Mutating a nanobody against a NifU family protein

The target is a NifU family protein from Oscillibacter, and the sequence used here may be a single domain of it. The binding site is mostly helical, with adjoining loops, and offers a hydrophobic patch bordered by acidic side chains. The binder is a nanobody (VHH) of 124 residues.

Target sequence: MEKRVKDLIAEINSFTSEGGFSVKFIALTAENVVKLRLEGPEVAAAQATMKSVIEQMAKTYMPEISGLEFV

Starting nanobody: QVQLVESGGGLVQTGDSLRLSCAASGRTSSIVLQGWFRQAPGKERELVAAINWRNGRMYYADFAKGRFTISRDNAKNMLYLRMSSLKPEDTAVYYCAALVRLRLRGFPYLDFYWGQGTQVTVSS

Co-folded model of the target and the binder:
Amino acid sequence: MEKRVKDLIAEINSFTSEGGFSVKFIALTAENVVKLRLEGPEVAAAQATMKSVIEQMAKTYMPEISGLEFV
Amino acid sequence: QVQLVESGGGLVQTGDSLRLSCAASGRTSSIVLQGWFRQAPGKERELVAAINWRNGRMYYADFAKGRFTISRDNAKNMLYLRMSSLKPEDTAVYYCAALVRLRLRGFPYLDFYWGQGTQVTVSS
């Protein structure tokens, strides 16, 4: 796993770690798309908001990736 | 358990600057991330900027980079968004949001708390 992806996961987990959400790295594709799984309570609005935050964190923290997908 | 109240919105001209404020009260020690979102008519709510409460790192949407600055005053429990070089496409309701650590049946979880929003209108 690329060091930058590992650092992104650590940053996300720095604020989710005691809250029942967890983020797991699934894959880095040949197109530089990072695939993540967001696990935790299935509250649709909170899930969508959390994914939006994580997407902007990824773009800011790791400008070299071409995209981010939740699987 | 956390209350958020936005202020500072209004009608401004293209090119103007504006500062939004968000006062947090209640159990503010449970906040782990705080930020600003906006929603224009007919569009989905989108992140503007956020700050990780524990380490102070800041994240900006692409449209905000170089024009908007998020900041906080921990002593006053205030979050700010300074907006400069405003454009008509920045017209939206701006919401303060906080991601808060809570408990459900003794289990910790996270949820977002929202202010009621403040309208920003940028005329040409």

Every structure and effect described here comes from computational prediction, not measurement. Residues are numbered sequentially along each chain, without an antibody numbering scheme, and belong to the nanobody unless identified as the target's. Each design is made from the best sequence so far, called the parent, and compared with it.

1. Under the L104R mutation, interaction with the target is predicted to be essentially unaffected. Position 104 lies in CDR3, and neither leucine nor arginine keeps a steady contact with the target, which may be why a charge can replace a hydrophobic group here. Elsewhere, Y109 comes to rest against target P41, while N52 loses a hydrogen bond to target E11. The starting sequence remains the parent.

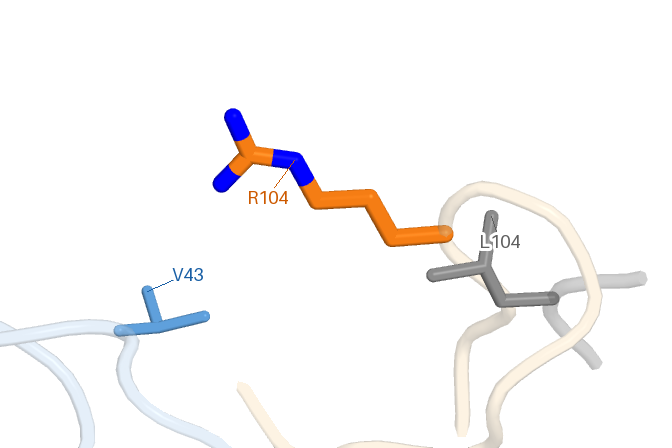
L104R is shown with target V43, with the old side chain in gray, the new one in orange and the target residue in blue. Here and below, any dashes link polar atoms that lie close in one sampled model; some don't hold up in repeat predictions, and the text doesn't count them.

2. Relative to the parent, V32H is predicted to disfavor complex formation. In CDR1, V32 lies against the aromatic ring of target F15. Histidine is larger and more polar, and may fit that spot poorly, but the variant cannot be placed on the target with confidence, so its contacts are unknown. The mutation is dropped.

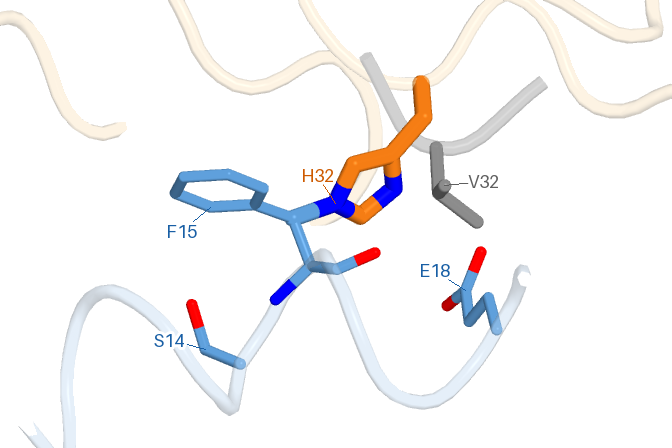
V32H is shown with target S14, F15 and E18.

3. The modelled interaction between the target and the V32K/N52V/M58A variant is about the same as the parent's. K32 gives up valine's contact with target F15 and reaches target E18, forming a salt bridge. In CDR2, V52 cannot make asparagine's hydrogen bonds to target E11 and S14, and leans on target F15 instead. Position 58 has no lasting contact in either form, and R101 gains a hydrogen bond to the backbone of target E18. These gains and losses may offset one another. The parent is kept.

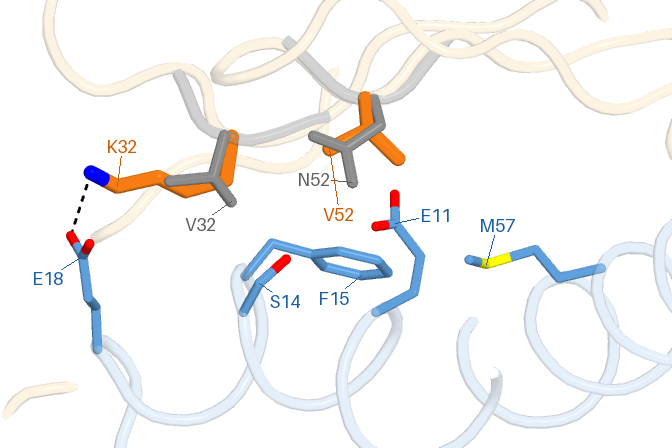
N52V and V32K are shown with target E11, S14, F15, E18 and M57.

4. If the parent is mutated by L110D/F112Y, it is expected to bind the target less strongly. In the parent's CDR3, L110 nestles among target F15, T16, G19 and F21, and F112 rests on target T49. The variant has no reliable binding pose. Burying a carboxylate beside aromatic rings is plausibly costly, although this design cannot separate that effect from the hydroxyl added at 112. Neither mutation is retained.

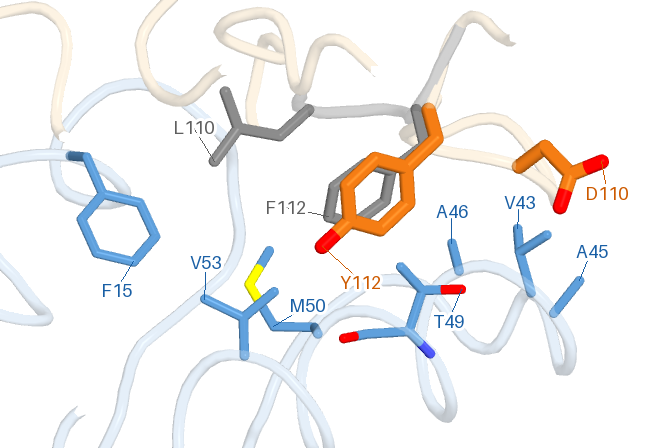
L110D/F112Y is laid onto the parent's pose, with target residues including F15, T49 and M50.

5. Following R57S/P108M/F112Y, the complex shows impaired predicted binding. In the parent, R57 of CDR2 forms a salt bridge with target E11 and a hydrogen bond to target Y61, while P108 and F112 of CDR3 touch target G19 and T49, respectively. Serine lacks arginine's charge and reach, and replacing proline may loosen the loop. The variant's placement is uncertain, however, and no single mutation can be blamed. The parent stands.

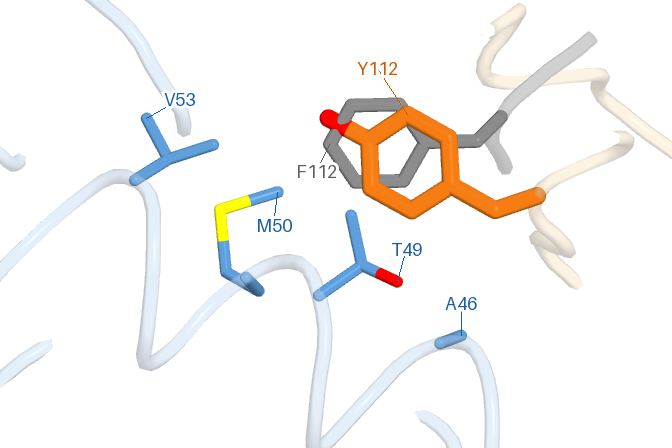
F112Y is shown with target A46, T49, M50 and V53.

6. As a variant of the parent, V32I/N55S/L104A is predicted to be a weaker binder. It enlarges the CDR1 side chain that meets target F15, shortens the CDR2 side chain that hydrogen-bonds to target E11, and trims a CDR3 residue with no steady contact. No dependable pose emerges, so the contacts do not reveal which change matters. All three are set aside.

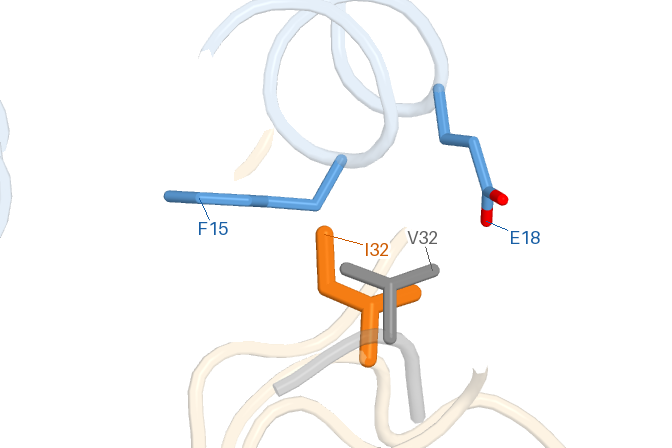
V32I is shown with target F15 and E18.

7. Under L110Y, interaction with the target is predicted to be disfavored. Leucine fits against target F15, T16, G19 and F21, whereas the tyrosine variant cannot be positioned confidently. Since this is a single mutation, the loss belongs to position 110. A long, flat ring with a polar tip probably suits the space less well than a compact aliphatic branch. Leucine stays.

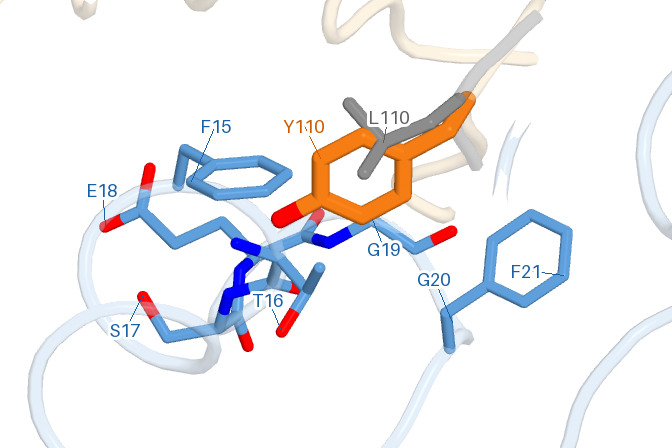
L110Y is laid onto the parent's pose, with target residues F15 through F21.

8. Relative to the parent, N52D/Y109V/L110D appears in the prediction to disfavor complex formation. N52 hydrogen-bonds to target E11 and S14, and an aspartate there could repel the glutamate. Y109 in CDR3 only grazes target G19, while L110D again puts a charge where leucine meets a largely nonpolar surface. Either aspartate might be responsible, but the variant has no trustworthy pose to settle the question. The parent is unchanged.

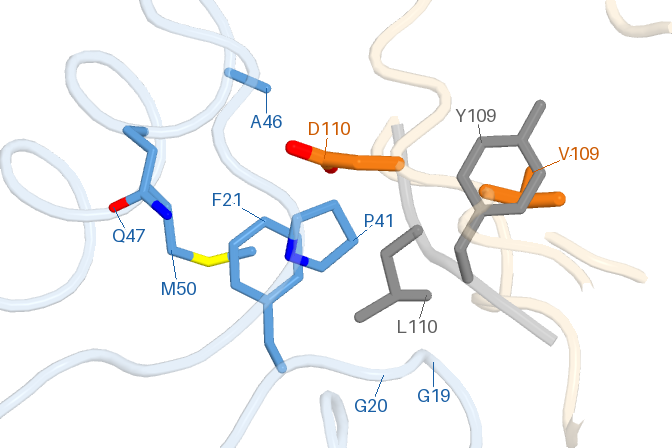
L110D and Y109V are laid onto the parent's pose, with target residues including G19, F21, P41 and M50.

9. The predicted interaction between the target and the D111W variant benefits from the mutation. D111 in CDR3 merely brushes target A46, and the tryptophan makes no steady contact at all, so the contacts do not explain the gain. An effect on the loop's shape or charge is possible. D111W is carried forward in the new parent.

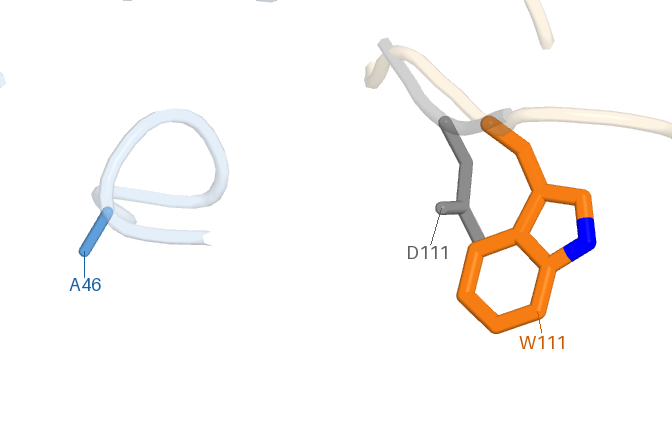
D111W is shown with target A46.

10. If this parent is mutated by V32K/N55S, it is expected to bind much more strongly. V32 touches target F15 and E18, whereas K32 lies along target E18 and pairs with its negative charge. S55 preserves the hydrogen bond to target E11. Nearby, N52 and R57 now pack against that glutamate, and N52 adds a hydrogen bond to its backbone. Closer engagement of both acidic residues is a plausible cause, but neither mutation is isolated, and each appears without benefit in a different combination (designs 3 and 6). Both pass into the new parent.

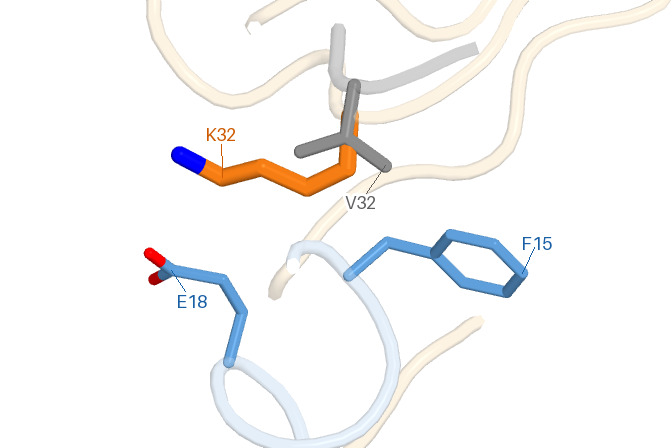
V32K is shown with target F15 and E18.

11. Following L33I/L110N, the complex shows severely impaired binding in the prediction. In the parent, L33 of CDR1 spans target F15 and V53. L110 contacts target F15, E18, G19 and M50, and its backbone hydrogen-bonds to target Q47. Both mutations thus alter partners of target F15, one in branching and the other in polarity. Disturbed hydrophobic packing is a reasonable inference, although the variant's pose is too uncertain to confirm it. Both are discarded.

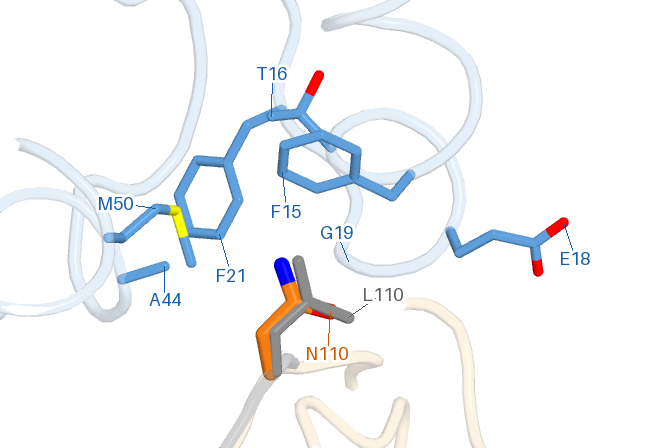
L110N is laid onto the parent's pose, with target residues including F15, G19, F21 and M50.

12. As a variant of the parent, L110D is predicted to be a far weaker binder. Aspartate touches target F21 and hydrogen-bonds to its backbone, but leucine's packing against target F15, E18, G19 and M50 disappears. The change also reaches the other loops: K32 abandons its salt bridge with target E18 for contact with target F15, and N52 loses its bond to the backbone of target E11. Together with design 7, this suggests that leucine's shape and nonpolar character help seat the whole interface. The parent keeps L110.

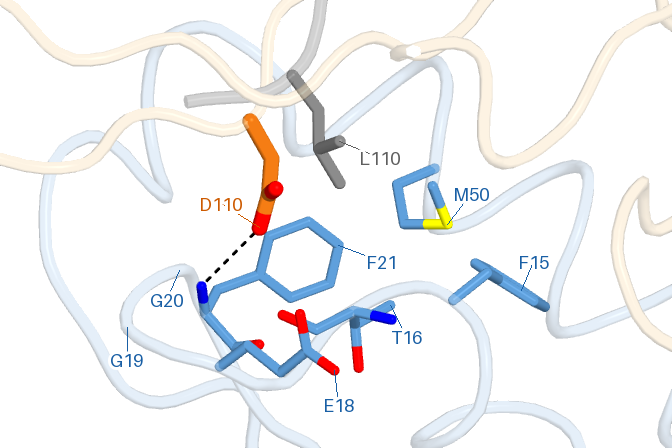
L110D is shown with target residues including F15, E18, G19, F21 and M50.

13. Under W53I/R103F/F107R, interaction with the target is predicted to be favored. Position 53 in CDR2 and positions 103 and 107 in CDR3 make no steady target contact before or after mutation. The new contacts arise elsewhere, as R54 hydrogen-bonds to the backbone of target S14 and L110 meets target T16. The benefit may therefore be indirect, through loop conformation, and cannot be assigned to any one mutation. This variant becomes the parent.

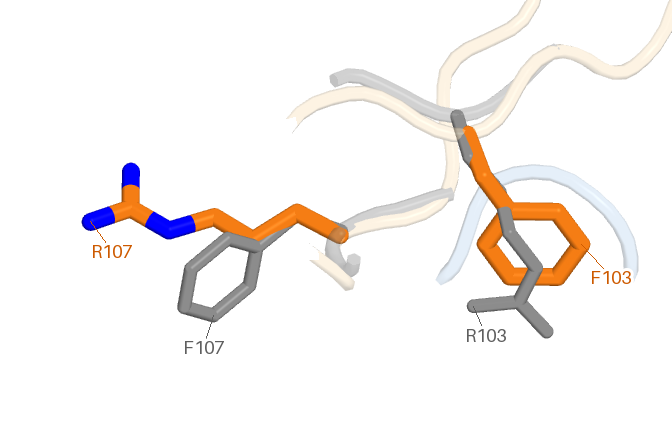
F107R and R103F are shown, with no target residue near enough to be drawn.

14. Relative to the parent, K32N is computed to disfavor complex formation. Asparagine rests against target F15 and hydrogen-bonds to its backbone, but gives up lysine's packing and salt bridge with target E18. A short, neutral amide seems a poor substitute for a long, positive side chain beside this glutamate, even when it finds a hydrogen bond of its own. K32 is retained.

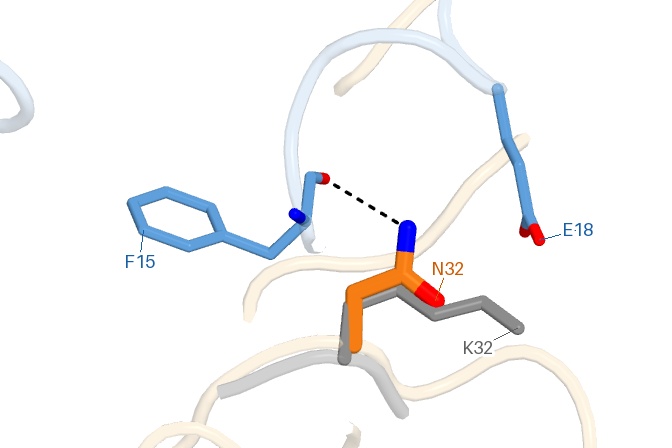
K32N is shown with target F15 and E18.

15. The modelled interaction between the target and the S30D/L104R variant is essentially unaffected. Neither position 30 in CDR1 nor position 104 in CDR3 holds a contact with the target in either form. L110 loses touch with target T16 and E18, apparently at little cost. As in design 1, position 104 accepts a charge without a clear gain, and the parent stays as it is.

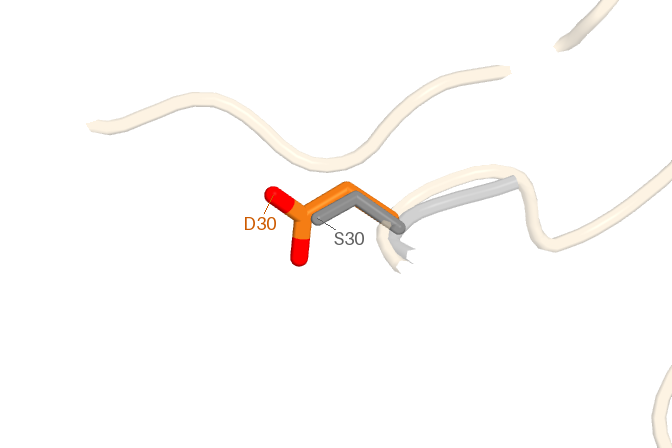
S30D is shown, with no target residue near enough to be drawn.

16. If the parent is mutated by N52I/L102G/W111E, it is expected to bind about as strongly. I52 trades asparagine's hydrogen bonds with target E11 and S14 for packing against target F15, much as valine does in design 3, so nonpolar contact may compensate for polar contact here. In CDR3, position 102 remains without a steady partner, and E111 loses tryptophan's glancing contact with target A45. Y59 gains a hydrogen bond to target Y61, while L33 leaves target V53 and R54 loses its bond to the backbone of target S14. The mutations are not adopted.

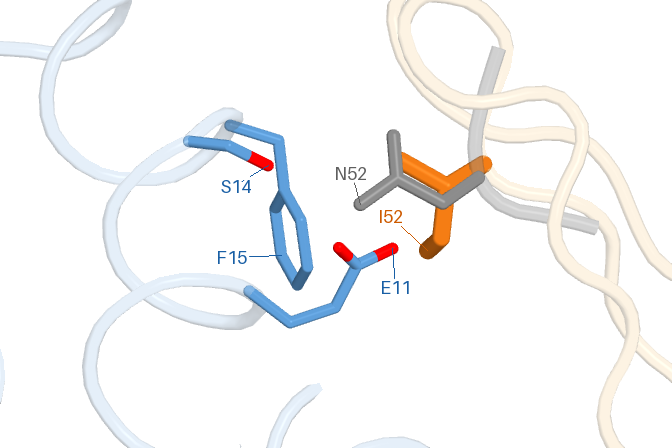
N52I is shown with target E11, S14 and F15.

17. Following R101N, the complex shows greatly impaired predicted binding. R101 in CDR3 lies against target E18 and forms a salt bridge with it. Asparagine hydrogen-bonds to that glutamate and touches both it and target G19, but offers no opposing charge. Meanwhile, K32 shifts its packing from target E18 to target F15, F112 gains contact with target A46, L33 leaves target V53, and R54 loses its bond to the backbone of target S14. Arginine's charge and reach probably help hold the surrounding contacts in register. R101 is kept.

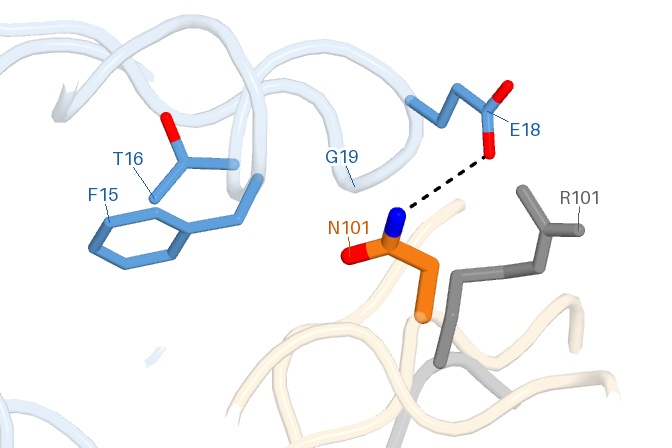
R101N is shown with target F15, T16, E18 and G19.

18. As a variant of the parent, Q34M/W111D is predicted to be a roughly equal binder. Position 34 in CDR1 has no steady target contact with either side chain, and position 111 exchanges a faint touch on target A45 for one on target A46. Reversing the mutation of design 9 thus carries no clear penalty here, which the contacts do not explain. Tryptophan's advantage may depend on the surrounding sequence, or Q34M may offset its loss. The parent is retained.

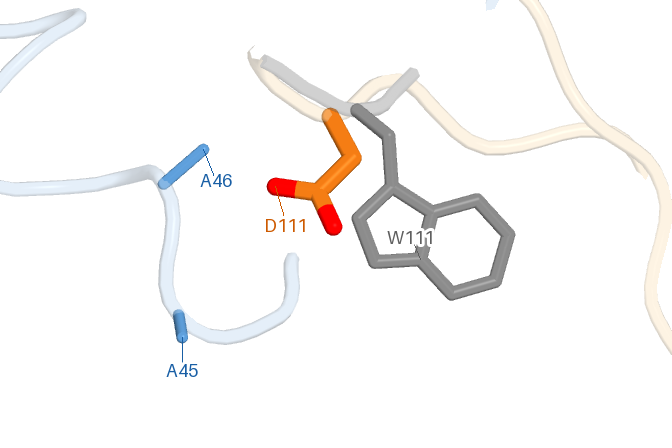
W111D is shown with target A45 and A46.

The best sequence overall is design 13, which carries V32K/W53I/N55S/R103F/F107R/D111W. Its interface is modelled with confidence, and its predicted binding is far better than that of the starting nanobody.

Final nanobody: QVQLVESGGGLVQTGDSLRLSCAASGRTSSIKLQGWFRQAPGKERELVAAINIRSGRMYYADFAKGRFTISRDNAKNMLYLRMSSLKPEDTAVYYCAALVRLFLRGRPYLWFYWGQGTQVTVSS

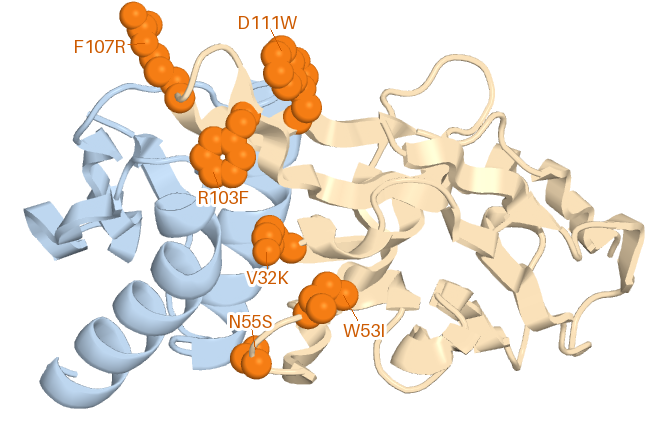
The final complex is shown with the target in pale blue, the nanobody in pale orange and the side chains that differ from the start as orange spheres.

For this target, the predictions favor a nonpolar center flanked by partners for the acidic residues. L33, L99 and L110 gather around target F15, while F37, F112 and W114 cover target T49. Of these, L110 has the most direct support: it appears to need a compact aliphatic side chain, since tyrosine and aspartate each weaken predicted binding, as does asparagine in combination with L33I.

Beside target E18, the predictions favor long, positive side chains. K32, R54 and R101 all form salt bridges with it, and asparagine is costly at 32 and very costly at 101. Target E11 is met by the polar CDR2 residues N52, S55, R57 and Y59, although valine or isoleucine at 52 is tolerated in the combinations tried. Positions with little direct contact, such as 53, 103, 107 and 111, can accompany gains but suggest no simple chemical rule. The changes to avoid are a polar or bulky aromatic residue at 110 and the loss of positive charge around target E18.